# Fitting a minibinder to an Ilumatobacter oxidase-family protein

The starting design is a 93-residue minibinder that lays its strands and loops across a pyridoxamine 5'-phosphate oxidase N-terminal domain-containing protein from Ilumatobacter.

Target sequence: MKLPEAYFDLLDAPVNGLLATVMSSGAPQVSPVWFLRDGDEILVSSVGGRLRERHVSANPSVAFTVVDPRNLMRYIEIRGTMTVTADPTASTRDAVCRKHGFEDGTAFDKPGTPRITLRLTPTFVVEH

Starting binder: GRVDLENLTPEEAVEIAKRLLREAGDPSAAKVNEGTPYVVTINEVGGRKIASIMDLSTPNAIAILFDENGEPVRAAIAPAQVFDDKAEELARS

Predicted starting complex, target first:
Amino acid sequence: MKLPEAYFDLLDAPVNGLLATVMSSGAPQVSPVWFLRDGDEILVSSVGGRLRERHVSANPSVAFTVVDPRNLMRYIEIRGTMTVTADPTASTRDAVCRKHGFEDGTAFDKPGTPRITLRLTPTFVVEH
Amino acid sequence: GRVDLENLTPEEAVEIAKRLLREAGDPSAAKVNEGTPYVVTINEVGGRKIASIMDLSTPNAIAILFDENGEPVRAAIAPAQVFDDKAEELARS
């Protein structure tokens, strides 16, 4: 599914996103993420072995929202299927960090921190 | 004091976080913005309750750990890029 070009300014900006995942109990959980738009998909770099990876692996149904910090009435909601892939070179982390102005992708990681890529393939989009 | 997590406002959450950071002697208390919009959600991490506070104006997020009685125990501030790791680290403390 294509993402609306009218929202690329927001999706390409160094702002936080809100990622909603489903816990093992079936309840939703929402957490803040840095993210990267890759064409019509959204990438999130997560630390491997954490709860977010476990929740997505068990239930790939997610929602992702970015709110315009200059106009809180403007936001985009992207629903879809999220997959987990290995990122042994931490390339997604590095690209997301560069988006936020950090050339050193390890700036916030402890040595040896494993990274995985979460990829959202959209199935439904709500524009506000 | 004990906090009603179902009715925790962003303003109340930010005040609690600043207090906890200052009491811990954590210089990152100065990184907590004032007068900016925040979004607060309550999550469960490792069986513990954590308030997740996202600053809509900066790339940072704040976590507050609560004990079984609803008392705020500890806070951390970090870029959202490492929030999941920080939240789990906080829950283990």

The binder's first strand runs beside target Gln29 and Val30, its middle covers target Pro32 and Trp34, and its acidic third helix faces target Arg50 and Arg52. All structures and binding effects here are computed, not measured. Each step alters the template, the best design so far.

## The acidic helix and first strand

Step 1 is E44R+D84Y+E88K. Binder Glu44 hydrogen-bonds through its backbone to target Gln29, Asp84 pairs with target Arg52 and bonds to Ser46, and Glu88 lies against target Arg50 and Leu51. The variant is predicted to bind much more weakly and has no reliable pose. Removing acids opposite arginines is a plausible cause.

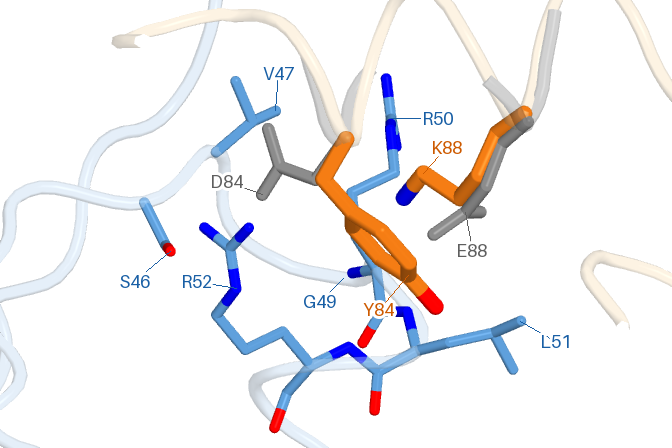
D84Y and E88K overlaid on the earlier pose near target Arg50, Leu51 and Arg52, with old side chains gray, new ones orange and target residues blue. Only one of the repeated predictions is pictured each time, with dashes for its possible hydrogen bonds; the discussion ignores those that don't recur across predictions.

Step 2, E44N+L56S+D84T, replaces the same Glu44 and Asp84, plus Leu56, which grazes target Pro69 and Leu72. Predicted binding is far weaker, with no clear placement. Threonine can hydrogen-bond but lacks the charge to pair with target Arg52, which may matter.

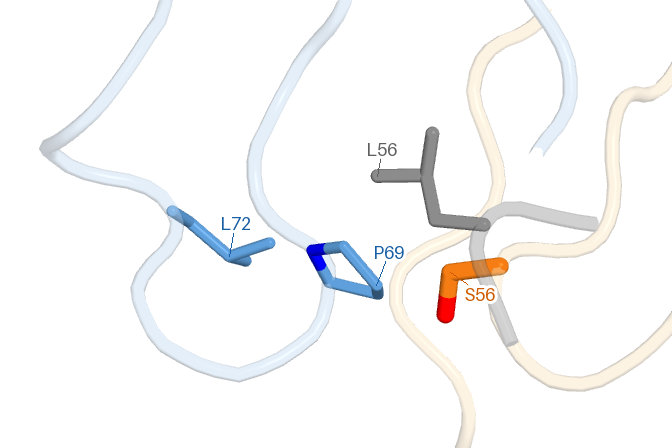
L56S overlaid on the earlier pose beside target Pro69 and Leu72.

## The loops around target Pro32 and Trp34

In step 3, S52A+P59G+Q81G, binder Ser52 skims target Pro32, while Pro59 and Gln81 both rest on target Trp34. This design is predicted to bind much more weakly, and its position is uncertain. The glycines probably loosen the loops and uncover the tryptophan.

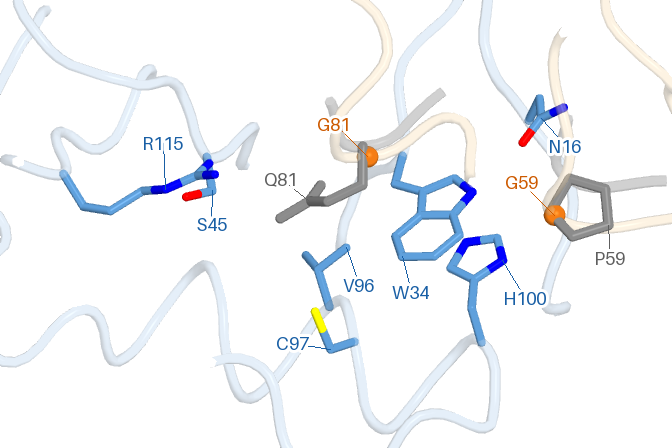
Q81G and P59G near target Asn16, Trp34 and Cys97.

Step 4 combines S52A+S57I+V82A+F83D. Besides Ser52, it replaces Ser57, which has no lasting contact, Val82, against target Phe108, and Phe83, against target Pro32. The variant is expected to bind far more weakly and finds no dependable pose. Lost hydrophobic cover is a likely contributor.

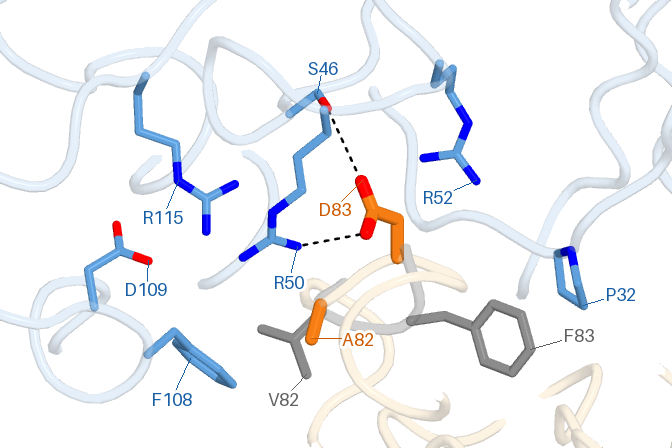
F83D and V82A near target Pro32, Arg52 and Phe108.

Step 5 is M54S+D84Q+E89W. Binder Met54 spans target Asn16, Leu18 and Pro32, while Asp84 and Glu89 pair with target Arg52 and Lys110. Again the prediction is much weaker binding, without a settled pose. Serine probably cannot fill the methionine's space, and neither charge pair can survive.

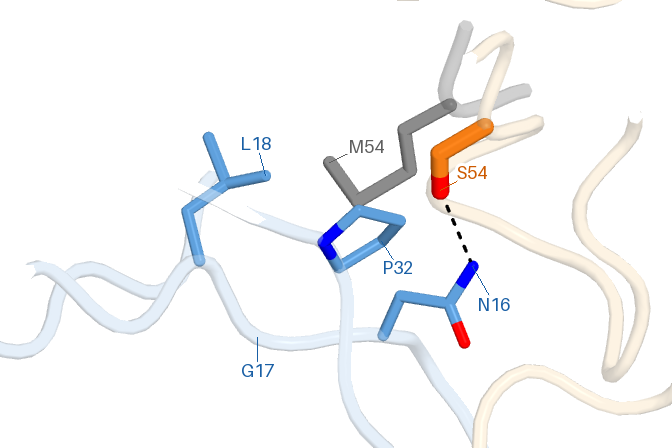
M54S beside target Asn16, Leu18 and Pro32.

Step 6, P59Q+A80R+F83M, alters Pro59 on target Trp34, Phe83 on target Pro32, and Ala80, tucked against target Pro32, Val33 and Trp34. It is predicted to bind far more weakly, with no trustworthy placement. Arginine may be too large for the alanine's niche.

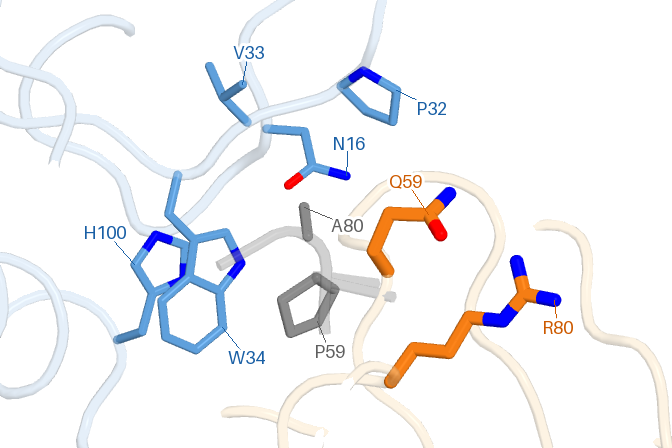
P59Q and A80R near target Pro32, Val33 and Trp34.

Step 7, P59A+F83Y+E89R, revisits the binder's contacts with target Trp34, Pro32 and Lys110, respectively. The design is predicted to bind more weakly, in a different pose. Ala59 only brushes target Asn16 and Pro32, Tyr83 hydrogen-bonds to target Arg115, and Arg89 has no steady partner. The new bond apparently does not repay what is lost.

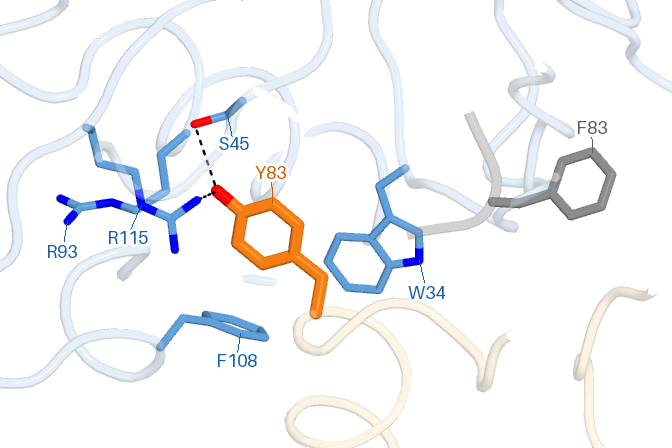
F83Y, with the old binder overlaid on the new pose, near target Trp34, Phe108 and Arg115.

Step 8 is S52A+S57G+T58S+Q81E. Binder Ser52 skims target Pro32, Ser57 is free, the Thr58 backbone bonds to target Asn16, and Gln81 touches target Trp34 and Cys97. The variant is predicted to bind more tightly and becomes the template.

Glu81 stays on target Trp34 and gains a salt bridge to Arg115, while Ser58 keeps the backbone bond. The binder's Met54 loses target Asn16, and its Glu89 loses target Lys110. The new charge pair is the likeliest benefit, though no variant isolates it.

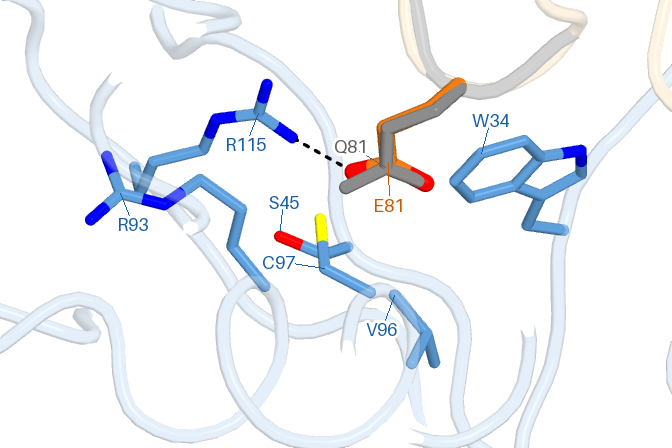
Q81E among target Trp34, Arg93, Cys97 and Arg115.

## The strands and the arginine-rich edge

Step 9 makes A52R+F83Q+E88Q. Binder Ala52 lightly touches target Val30 and Pro32, Phe83 covers that proline, and Glu88 bonds to the backbone of target Leu51. Predicted binding is much weaker, and no pose is convincing. Polar side chains probably suit the surface around the proline poorly.

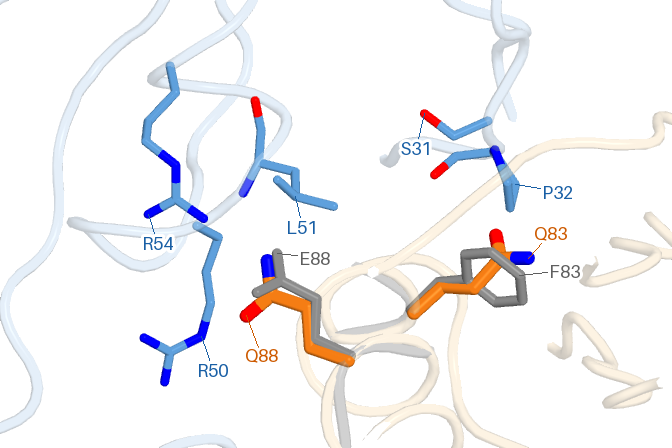
E88Q and F83Q overlaid on the earlier pose near target Pro32, Arg50 and Leu51.

Step 10, A61K+P79F+F83L+D84N, replaces Ala61 and Phe83 on target Pro32, Pro79 on target Trp34 and Phe108, and Asp84 opposite target Arg52. This one is predicted to bind far more weakly, with its placement unresolved. Crowding and a lost charge could both contribute.

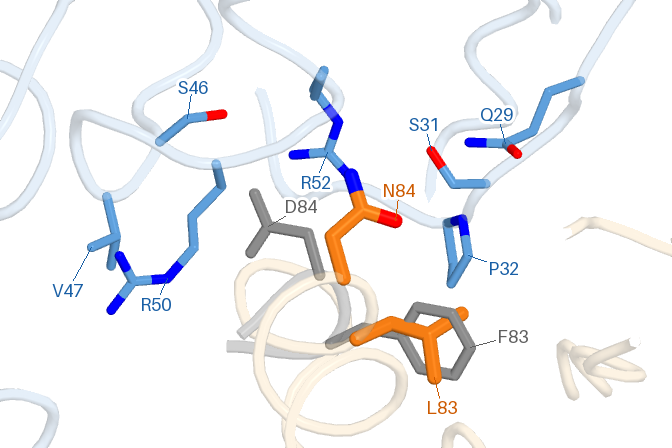
D84N and F83L overlaid on the earlier pose near target Pro32 and Arg52.

Step 11 is N43V+G46E+D55N+A61L. Binder Asn43 bonds to the backbone of target Val30, Gly46 grazes target Leu51, the Asp55 backbone bonds to target Asn16, and Ala61 meets target Pro32. Much weaker binding is predicted, with no reliable pose. Valine cannot make the asparagine's side-chain bond, and leucine may crowd the proline.

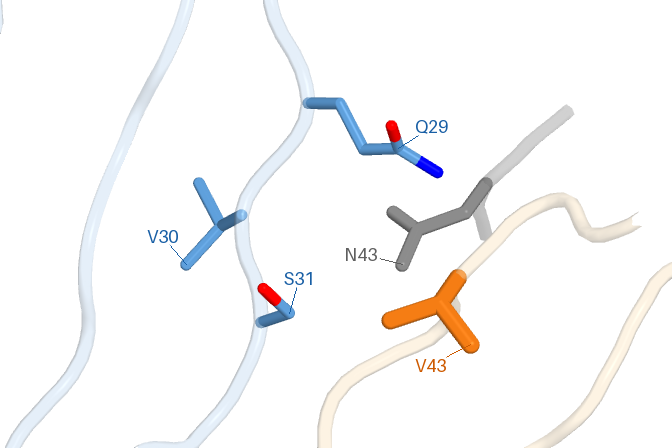
N43V beside target Gln29, Val30 and Ser31.

In step 12, E44D+A80I+D85H+E88V, the outgoing Glu44 touches target Met23, Ala80 sits on target Pro32 and Val33, Asp85 pairs with target Arg50, and Glu88 lies against target Arg50 and Leu51. The variant is expected to bind much more weakly and cannot be placed with confidence. Extra bulk at position 80 and fewer helix acids are both suspects.

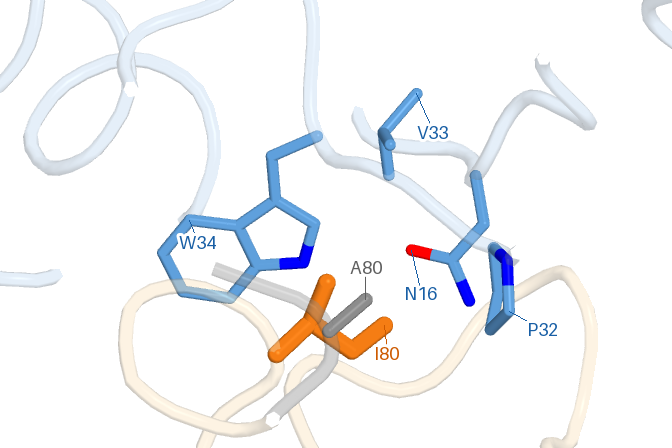
A80I near target Pro32, Val33 and Trp34.

Step 13, G46A+E81R+D85F, changes Gly46 near target Leu51 and the acids paired with target Arg115 and Arg50. It is predicted to bind far more weakly.

Arg81 touches target Trp34, Cys97 and Phe108 and pairs with Asp109, but sits close to the target's positive Arg93 and Arg115. Phe85 leans on target Arg50 without a salt bridge, and the backbones of binder Asp55 and Asn60 let go of target Asn16. Repulsion and lost bonds seem to outweigh the added contacts.

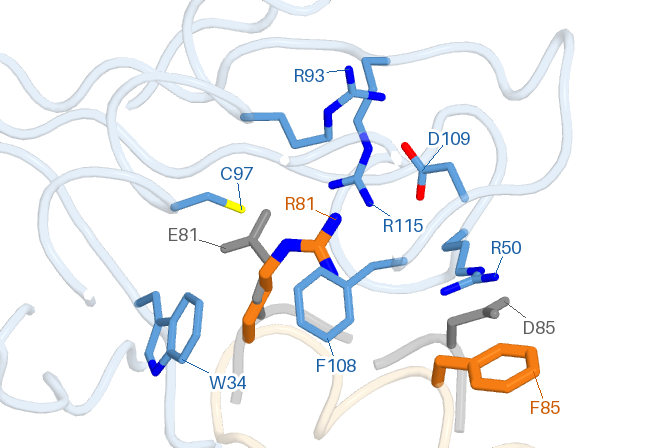
E81R and D85F among target Trp34, Arg50, Arg93, Asp109 and Arg115.

Step 14 is L56I+F83Y+D84W+E88A. Binder Leu56 now rests on target Val67, and the three helix residues meet target Pro32, Arg52 and the Arg50–Leu51 pair. Predicted binding is much weaker, with no firm pose. Once more, acids vanish from a basic surface, a possible explanation.

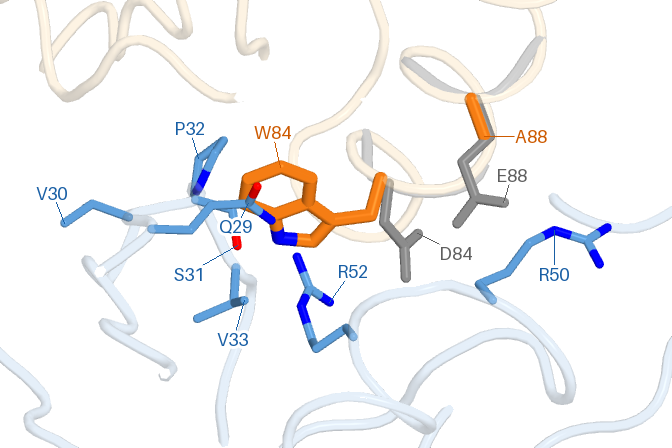
D84W and E88A overlaid on the earlier pose near target Pro32, Arg50 and Arg52.

## The outer surface and the central patch

Step 15, E11A+E15R+G35N, alters two residues in the binder's first helix and one in a loop, none in steady contact with the target. The design is predicted to bind more tightly and becomes the template. The new side chains also make no lasting contact, although binder Met54 now reaches target Ser31. The contacts do not really explain the gain.

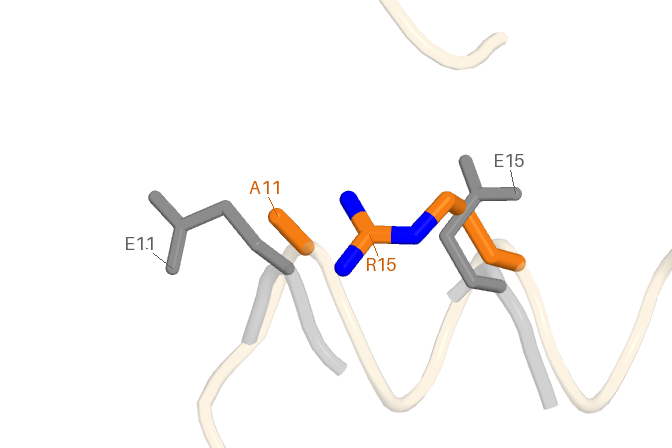
E11A and E15R, with no target residue close enough to draw.

Step 16 is M54Y+L56I+A61E. Binder Met54 fits among target Leu18, Val30, Ser31 and Pro32, Leu56 meets target Val67, and Ala61 meets Pro32 of the target. The prediction is far weaker binding and an uncertain pose. A rigid ring and an acid may fit badly in this largely nonpolar patch.

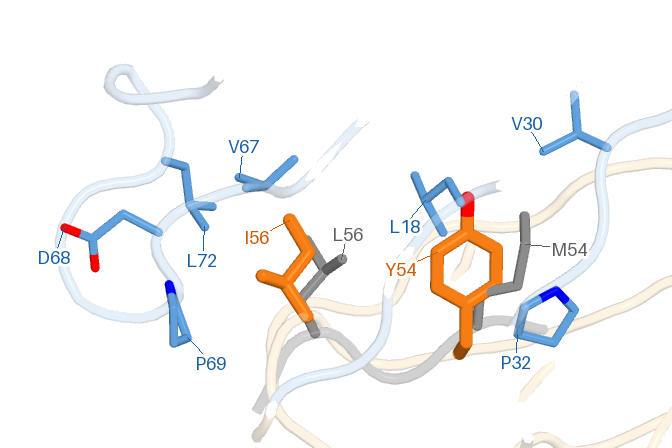
M54Y and L56I overlaid on the earlier pose near target Leu18, Val30, Pro32 and Val67.

Step 17, A80F+F83R+E88K, replaces Ala80 and Phe83 around target Pro32, and Glu88 beside target Arg50 and Leu51. The variant is predicted to bind much more weakly and sits differently. Phe80 and Lys88 have no stable partners, and Arg83 only skims target Arg50. Bulk and positive charge probably disfavor the original fit.

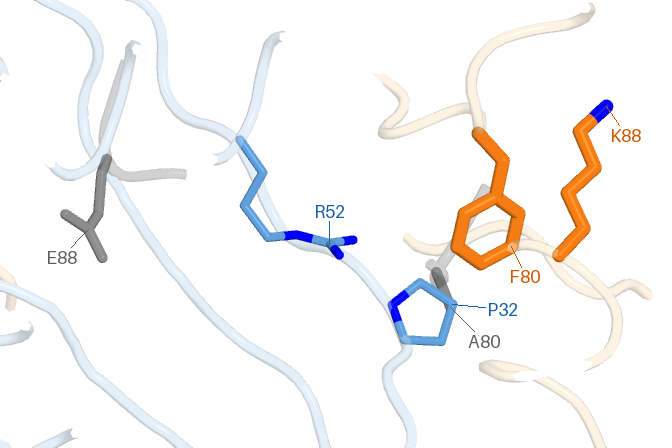
A80F and E88K, with the old binder overlaid on the new pose, near target Pro32 and Arg52.

Step 18 is P59S+A61Q+A80G. Binder Pro59 holds target Trp34 by side-chain contact and a backbone bond, while both alanines touch target Pro32. It is predicted to bind far more weakly, with no dependable placement. Serine and glycine may slacken the loops, and glutamine may overfill its site.

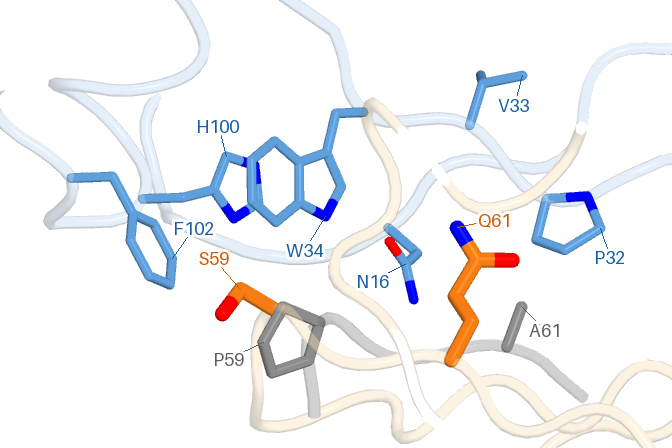
P59S and A61Q near target Asn16, Pro32 and Trp34.

## The whole interface

The best design is the template from step 15, carrying E11A+E15R+G35N+S52A+S57G+T58S+Q81E. It is predicted to bind much more tightly than the start, with a confidently modelled interface.

Final binder: GRVDLENLTPAEAVRIAKRLLREAGDPSAAKVNENTPYVVTINEVGGRKIAAIMDLGSPNAIAILFDENGEPVRAAIAPAEVFDDKAEELARS

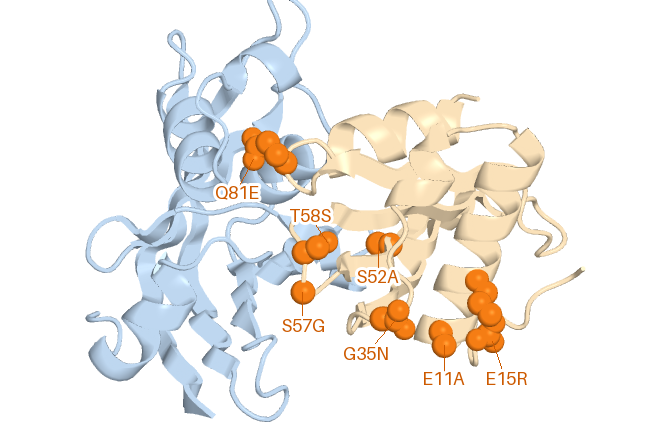
The final complex, with the target pale blue, the binder pale orange and side chains that differ from the start as orange spheres.

Since changes always came in groups, preferences at single positions remain inferences. The predictions favor a snug nonpolar center: binder Met54, Phe83 and the small Ala61 and Ala80 around target Pro32, with Pro59 and Pro79 on target Trp34 and Val82 on target Phe108. Binder Asn43 bonds to the backbone of target Val30, and the backbones of binder residues 55, 58 and 60 hold target Asn16.

Around that center, they favor acids: binder Glu81 for target Arg115, Asp84 for target Arg52, Asp85 for target Arg50, and Glu88 beside target Arg50 and Leu51. They argue against neutralizing or reversing those charges, enlarging the two central alanines, or giving up the prolines and hydrophobic side chains that cover target Pro32 and Trp34.